Mutating a minibinder against a cotton proteasome subunit

The target is 26S protease regulatory subunit 8 homolog B-like from Gossypium, possibly just one domain of it, and the binder is a 63-residue minibinder. All structures and binding effects described here come from computation, not measurement.

Target sequence: MQSRFDILKIHSRRMNLMRGIDLKKIAEKMNGASGAELKAVCTESGMFALRERRVHVTQEDFEMAVAKVMKKESEKNMSLRKLWK

Starting design: SLYEQFRSQIDFLEEVFEEMLEEVEEEGEDEEEREEILENIRFLKDLLSELENDPAFQAMLQQ

Backbone model:
Amino acid sequence: MQSRFDILKIHSRRMNLMRGIDLKKIAEKMNGASGAELKAVCTESGMFALRERRVHVTQEDFEMAVAKVMKKESEKNMSLRKLWK
Amino acid sequence: SLYEQFRSQIDFLEEVFEEMLEEVEEEGEDEEEREEILENIRFLKDLLSELENDPAFQAMLQQ
Repeated sequence: MQSRFDILKIHSRRMNLMRGIDLKKIAEKMNGASGAELKAVCTESGMFALRERRVHVTQEDFEMAVAKVMKKESEKNMSLRKLWK
Repeated sequence: SLYEQFRSQIDFLEEVFEEMLEEVEEEGEDEEEREEILENIRFLKDLLSELENDPAFQAMLQQ
């Protein structure tokens, strides 16, 4: 928990975050996530904001980024499982 | 300013994706990941061009 939170802070420190973002809540949604996945959530959240031409990244941007990153990982695991018959 | 914050965010994310691209190309890994990174870089370069050349966009950031 603390380690994931610290990693999220590191990757988001240069980003324009909306006031009141709760990165601990984001870290809780990413139990077992790798450092690469935590970095990906931060970069993807920034991209969601920029795609809508918004300056500040919101809690919702992070939540959508978590969903996207975790779905991508689930799809990779699904493909691997199909190979095991 | 909001303009400078927006431009700085674009520059930062482009820098991050360019670093990630170098790592992916050195490892010779997932083509899908490489393509996604390139797509993001292209979007950011296009967005930066839009920011520099569109007065309506610039005016929006001054609100």

The binder has three helices. Helix 1 lays F6 against target L50, R53, R54 and V55, while binder Q5 and Q9 hydrogen-bond to N16 in a target loop. Farther along, binder L13 and F17 rest on the target helix bearing T43, G46 and M47. From helix 2, F43, L44 and L47 cover the area around target M47 and L50, flanked by salt bridges from binder E36 to target K72 and binder E50 to target R53. Helix 3 brings F57 against target R53.

Each mutant is built on and compared with the working design, meaning the best so far, initially the starting design. All mutations are in the binder.

1. M20W and M60K replace a methionine resting on target K39 and another that grazes target R53. Predicted affinity is about the same, so neither mutation is kept. Neither new side chain holds a lasting contact with the target, which suggests that these methionines contribute little.

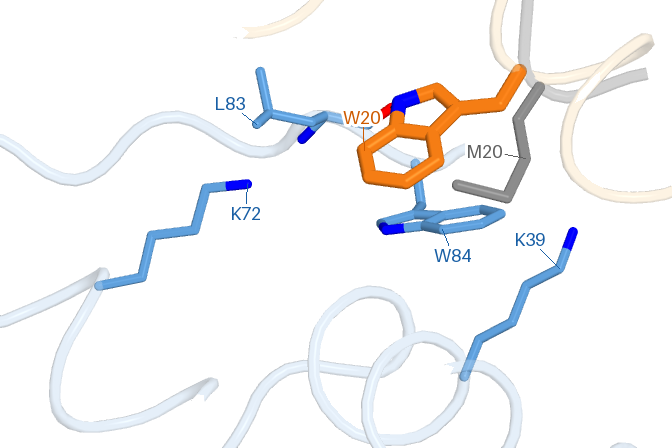
M20W with target K39, K72, L83 and W84; close-ups show the old side chain in gray, the new one in orange and target residues in blue. Only one of the repeated predictions is pictured each time, with dashes for its possible hydrogen bonds; the description keeps to bonds found in a majority of the models.

2. E15I and E36K remove glutamates that form salt bridges with target R14 and K72, respectively; E36 also lies near the like-charged target E44. The modelled interface holds steady, and the working design stays. Binder I15 has no stable partner, and K36 sits near the positive target K72. These bridges may be worth little, as is common for charge pairs exposed to water.

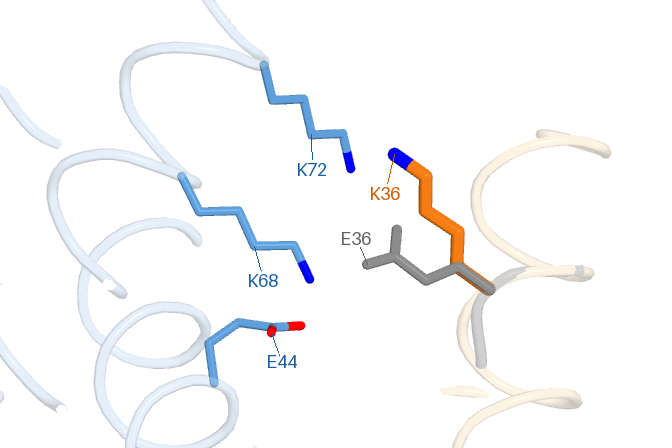
E36K with target E44, K68 and K72.

3. F6W enlarges the ring lying against target L50, R53, R54 and V55, and V16W replaces a valine that just reaches target K39 and T43. The pair is predicted to diminish binding and is dropped. Binder W6 keeps the same neighbours, while W16 meets target H11, K39, C42 and T43. Touching more residues need not help: either bulky ring may fit awkwardly, though the contacts do not show why.

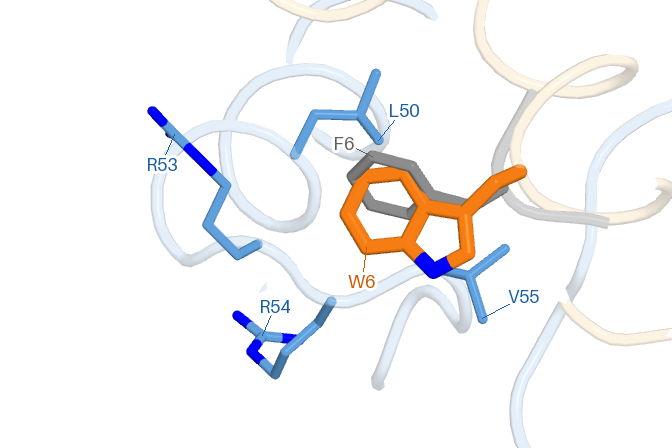
F6W beside target L50, R53, R54 and V55.

4. Q5S and F6S shorten the glutamine that makes a backbone hydrogen bond with target N16 and the phenylalanine on the target's L50 to V55 patch. Predicted affinity decreases, and both are set aside. Binder S5 only brushes target N16, and S6 brushes target N16 and V55. Serine probably leaves too much surface uncovered, even though binder V16 now settles against target K39.

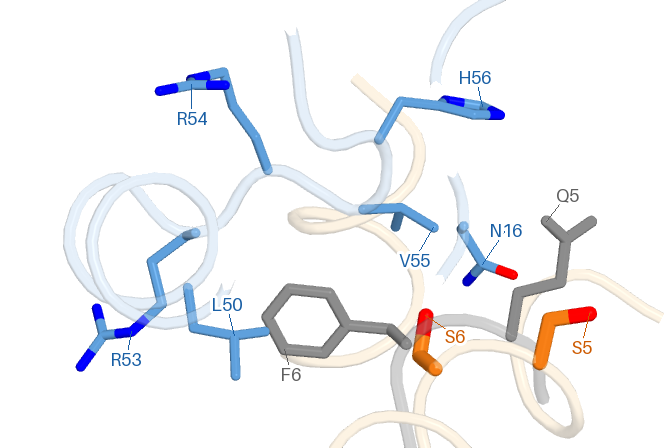
F6S and Q5S with target N16, L50, R53, R54, V55 and H56.

5. F6H and F43Y put more polar rings at two sites: F6 on its patch around target V55, and F43 on target M47, L50 and R51. This mutant is less likely to bind, by the model, and is not kept. Binder H6 retains only target L50 and V55, binder Y43 loses target L50, and binder L47 leaves target R53. Polar groups may suit this largely hydrophobic surface poorly.

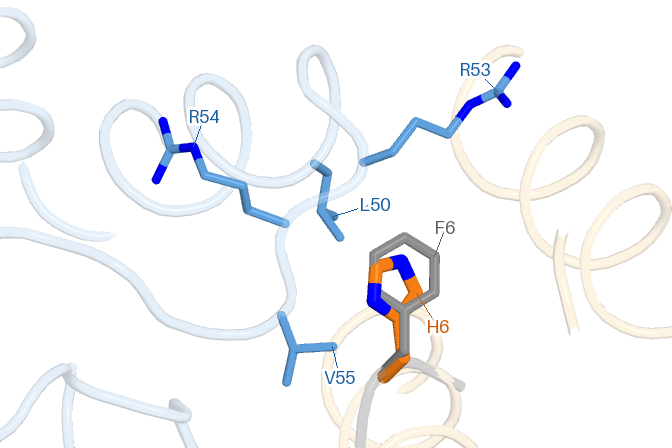
F6H with target L50, R53, R54 and V55.

6. F6T removes the ring from the target's L50 to V55 patch, and L13R replaces a leucine seated on target T43 and G46. The result is a large predicted loss, leaving the working design unchanged. Binder T6 scarcely reaches target V55, and R13 lies against target M15. Binder Q5 and Q9 lose their hydrogen bonds to target N16, with Q9 bonding to the backbone of target R14 instead. Lost packing and a long, charged side chain plausibly combine to unseat helix 1.

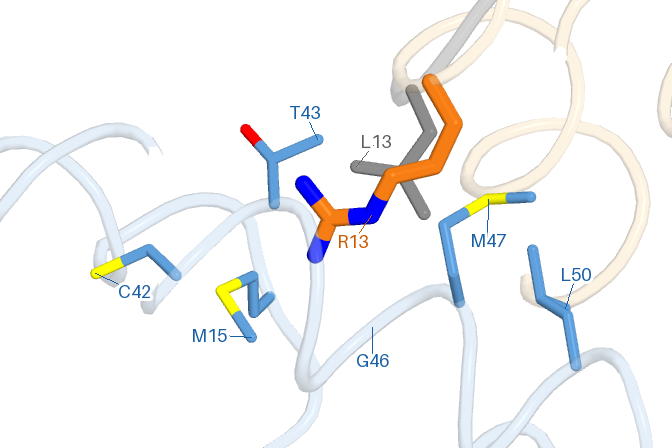
L13R among target M15, C42, T43, G46, M47 and L50.

7. Q9Y changes a glutamine that touches target M15 and L50 and bonds to the backbone of target N16; L13Y changes the leucine on target T43 and G46. The modelled interface deteriorates, so neither is adopted. Binder Y9 bonds to the backbone of target R14 and N16, and Y13 extends to target M47 and L50. However, binder I10 loses target L50 and binder F12 loses target M15, suggesting that the tyrosines crowd out their neighbours.

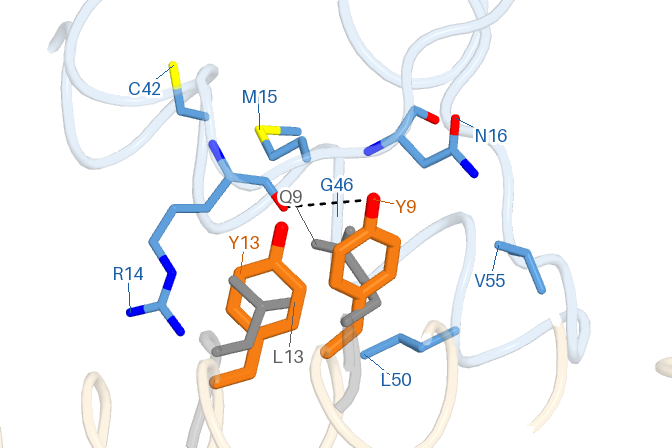
Q9Y and L13Y with target R14, M15, N16, C42, G46, L50 and V55.

8. L2M alters a residue lying on target V55, and F17A trims a ring that covers target T43 and M47. Predicted binding hardly moves, and the working design stands. Binder M2 still meets target V55, while A17 loses steady contact. New interactions may compensate: binder M20 reaches target T43, binder E23 pairs with target K39, and binder N40 hydrogen-bonds to target E44.

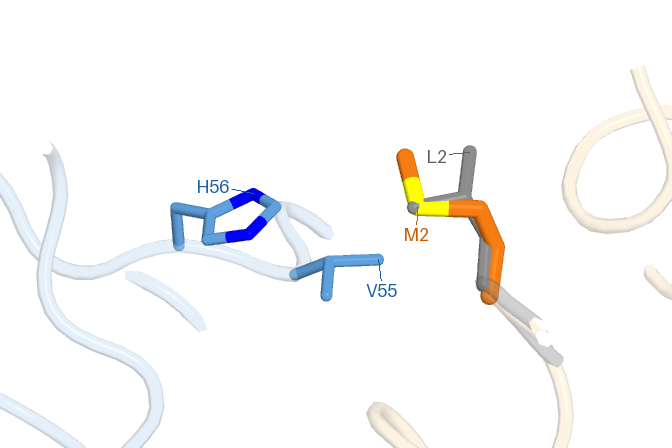
L2M beside target V55 and H56.

9. F12Y adds a hydroxyl to the ring on target R14 and M15, and D30E lengthens a loop residue paired with target K76. By the model, binding is about as likely as before, so neither is retained. Binder Y12 keeps its packing and bonds to the backbone of target H11, while E30 loses the salt bridge. The effects may cancel, or both may be small.

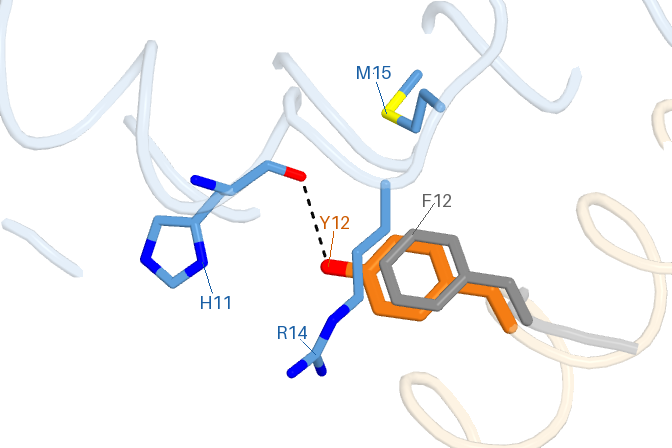
F12Y with target H11, R14 and M15.

10. V16N and M20D introduce polar groups where valine skims target K39 and T43 and methionine leans on target K39. There is no clear predicted gain or loss, and the working design remains. Binder N16 lies against target K39, and D20 forms a salt bridge with it. That bridge perhaps only repays the packing it replaces.

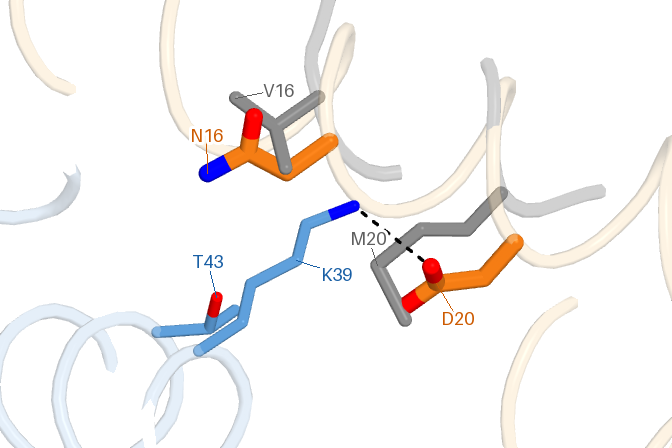
V16N and M20D near target K39 and T43.

11. F43I replaces the ring spanning target M47, L50 and R51, and E50R reverses a charge paired with target R53. Predicted affinity decreases, and the mutant is discarded. Binder I43 reaches only target M47, while R50 puts a positive charge near target R53, which binder L47 no longer touches. Reduced coverage and repulsion are both plausible causes.

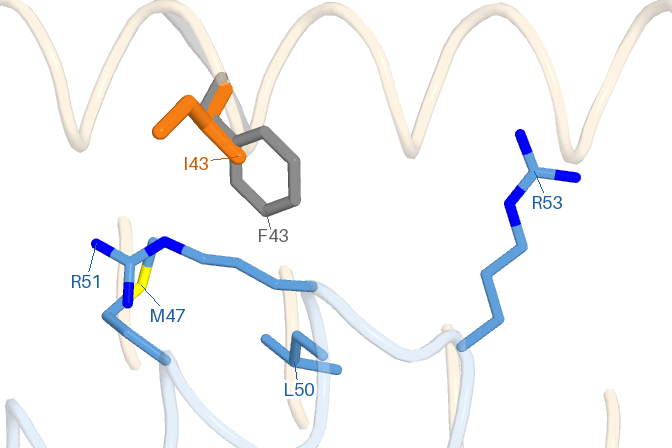
F43I with target M47, L50, R51 and R53.

12. L2N changes the leucine on target V55, and Q5M changes the glutamine with a backbone hydrogen bond to target N16. Together they are predicted to boost binding, and this mutant becomes the working design. Binder N2 still touches target V55. Binder M5 preserves the hydrogen bond and lies across target N16, V55 and H56. Broader packing by a flexible, nonpolar side chain is a likely reason, although the two mutations are not tested separately.

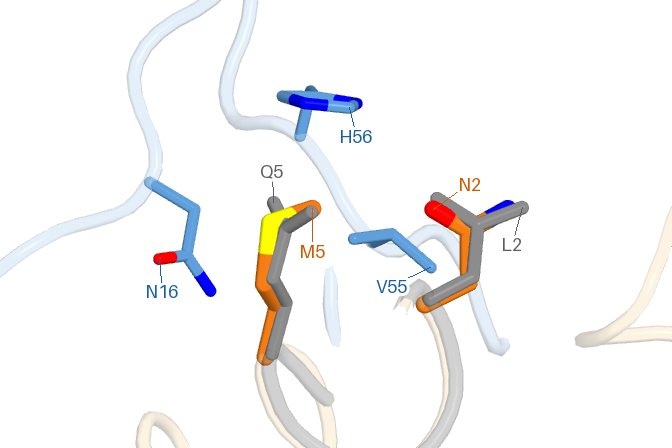
Q5M and L2N with target N16, V55 and H56.

13. E26R reverses a charge that has no regular target partner, and N40K replaces an asparagine resting on target M47. The modelled interface improves, and both mutations are carried forward. Binder K40 stays on target M47 and forms a salt bridge with target E44, despite the nearby positive target K68. Lysine probably suits this site by offering both a hydrocarbon stem and a charged tip. Binder R26 makes no lasting contact, but an indirect contribution remains possible.

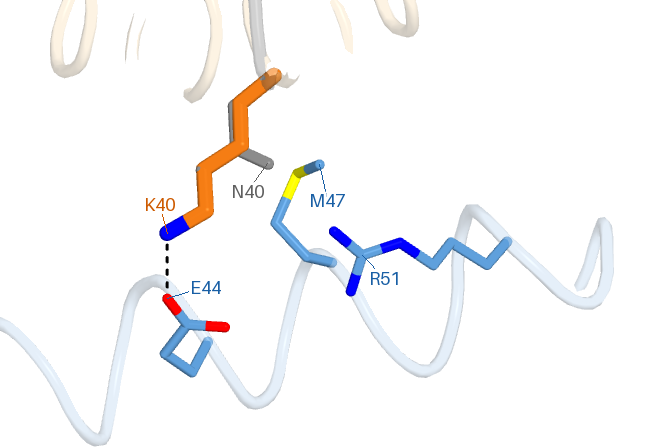
N40K beside target E44, M47 and R51.

14. F12Y again alters the ring on target R14 and M15, now alongside L61K at a leucine that grazes target V55. The outcome is a predicted loss, and neither is kept. Binder Y12 retains its packing without the hydrogen bond seen in mutant 9, and K61 has no stable target contact. Since that earlier mutant tolerates F12Y, suspicion falls on L61K, though the surrounding sequence also differs.

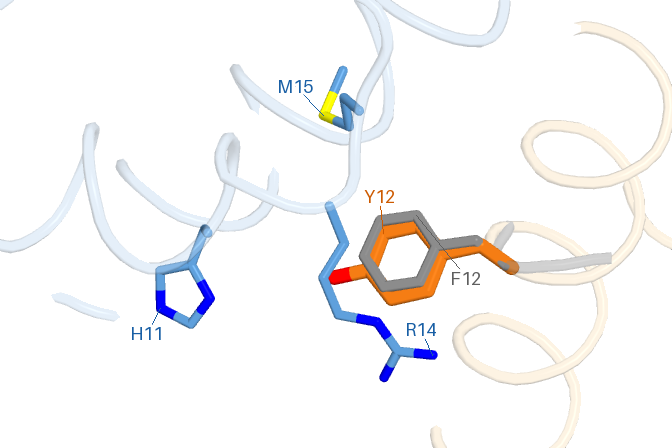
F12Y near target H11, R14 and M15.

15. M5N shortens the methionine on target N16, V55 and H56, and K40I replaces the lysine that touches target M47 and pairs with target E44. The model makes this mutant less likely to bind, so binder M5 and K40 stay. Binder N5 holds only target N16, and I40 only target M47. Losing the contacts gained in mutants 12 and 13 supports their value, without showing which matters more.

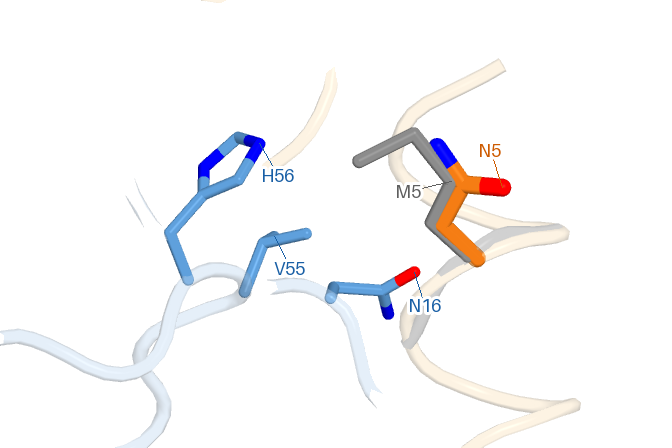
M5N with target N16, V55 and H56.

16. F6E puts an acid in place of the ring on the target's L50 to V55 patch, and F43W enlarges the ring on target M47, L50 and R51. Predicted affinity decreases sharply, and both are rejected. Binder W43 keeps the same partners. Binder E6 forms a salt bridge with target R53 but loses target R54 and V55, while binder E50 and F57 both lose target R53. The new charge pair seems to displace existing interactions.

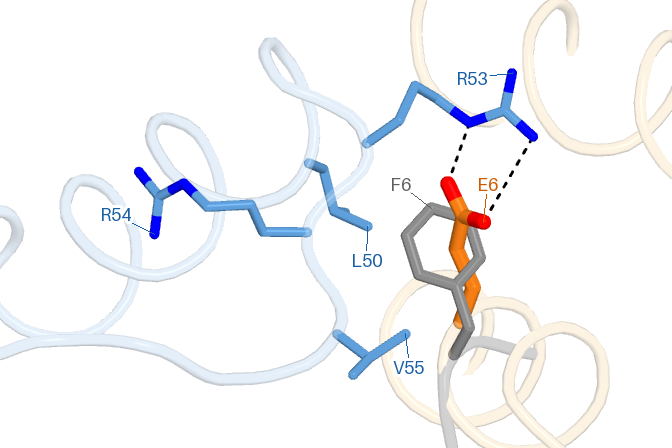
F6E among target L50, R53, R54 and V55.

17. Q9L replaces the glutamine that touches target M15 and L50 and hydrogen-bonds to target N16; L47D replaces a leucine on target L50 and R53. The modelled interface deteriorates greatly, and the working design is unchanged. Binder L9 meets target M15, L50 and V57 but lacks the hydrogen bonds, and D47 loses steady contact. Binder F6 and I10 also shed contacts. Removing a polar anchor and a hydrophobic support together probably loosens the centre of the interface.

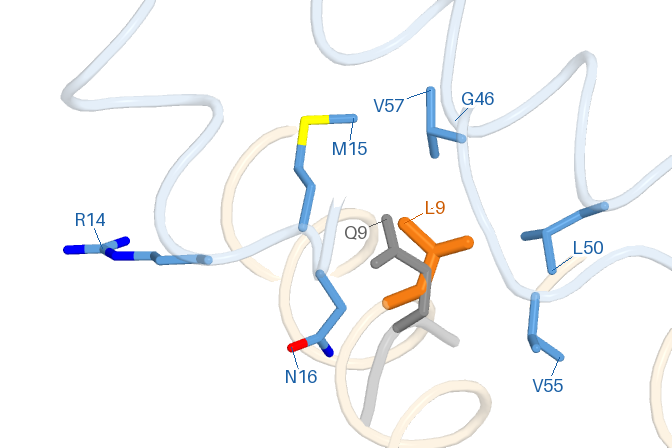
Q9L with target R14, M15, N16, G46, L50, V55 and V57.

18. F6M replaces the ring on target L50, R53, R54 and V55, and M20E changes a methionine that now only skims target K39. Predicted affinity increases, making this the working design. Binder M6 keeps all the ring's partners, and E20 forms a salt bridge with target K39. Methionine may mould itself to the patch, and glutamate may reach the lysine more comfortably than the aspartate of mutant 10, but the credit cannot be divided.

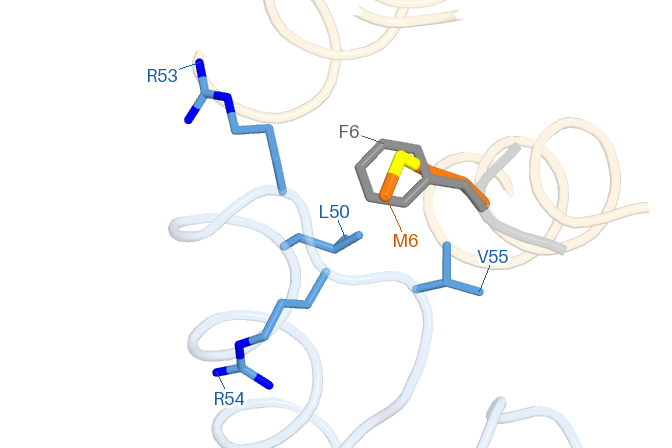
F6M beside target L50, R53, R54 and V55.

Mutant 18 is the best design overall, carrying L2N, Q5M, F6M, M20E, E26R and N40K. It is predicted to bind far better than the starting design, and its interface is modelled with confidence.

Final design: SNYEMMRSQIDFLEEVFEEELEEVEREGEDEEEREEILEKIRFLKDLLSELENDPAFQAMLQQ

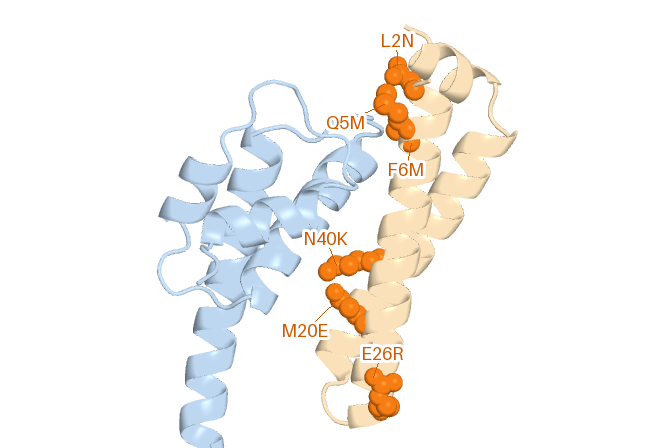
The final complex, with the target pale blue, the binder pale orange and side chains that differ from the start as orange spheres.

Because every mutant pairs two mutations, preferences at single positions are inferences. The predictions favor hydrophobic coverage of target M47, L50 and V55, supplied by binder positions 6, 10, 13, 43 and 47. They favor methionine or phenylalanine at 6, leucine at 13 and 47, and phenylalanine at 43. Beside this core, binder M5 offers nonpolar packing and Q9 a hydrogen bond to the backbone of target N16. Around it, the favored charges complement the target: binder K40 with target E44, binder E20 with target K39, and binder E50 with target R53.

Binder positions 15, 17, 30, 36 and 60 appear tolerant of the changes tried. The predictions argue against small, polar, charged or oversized residues at binder position 6, bulky replacements at 9 and 13, and charges at 13 or 47. Above all, they disfavor gaining a new hydrogen bond or salt bridge at the cost of the packing around target L50.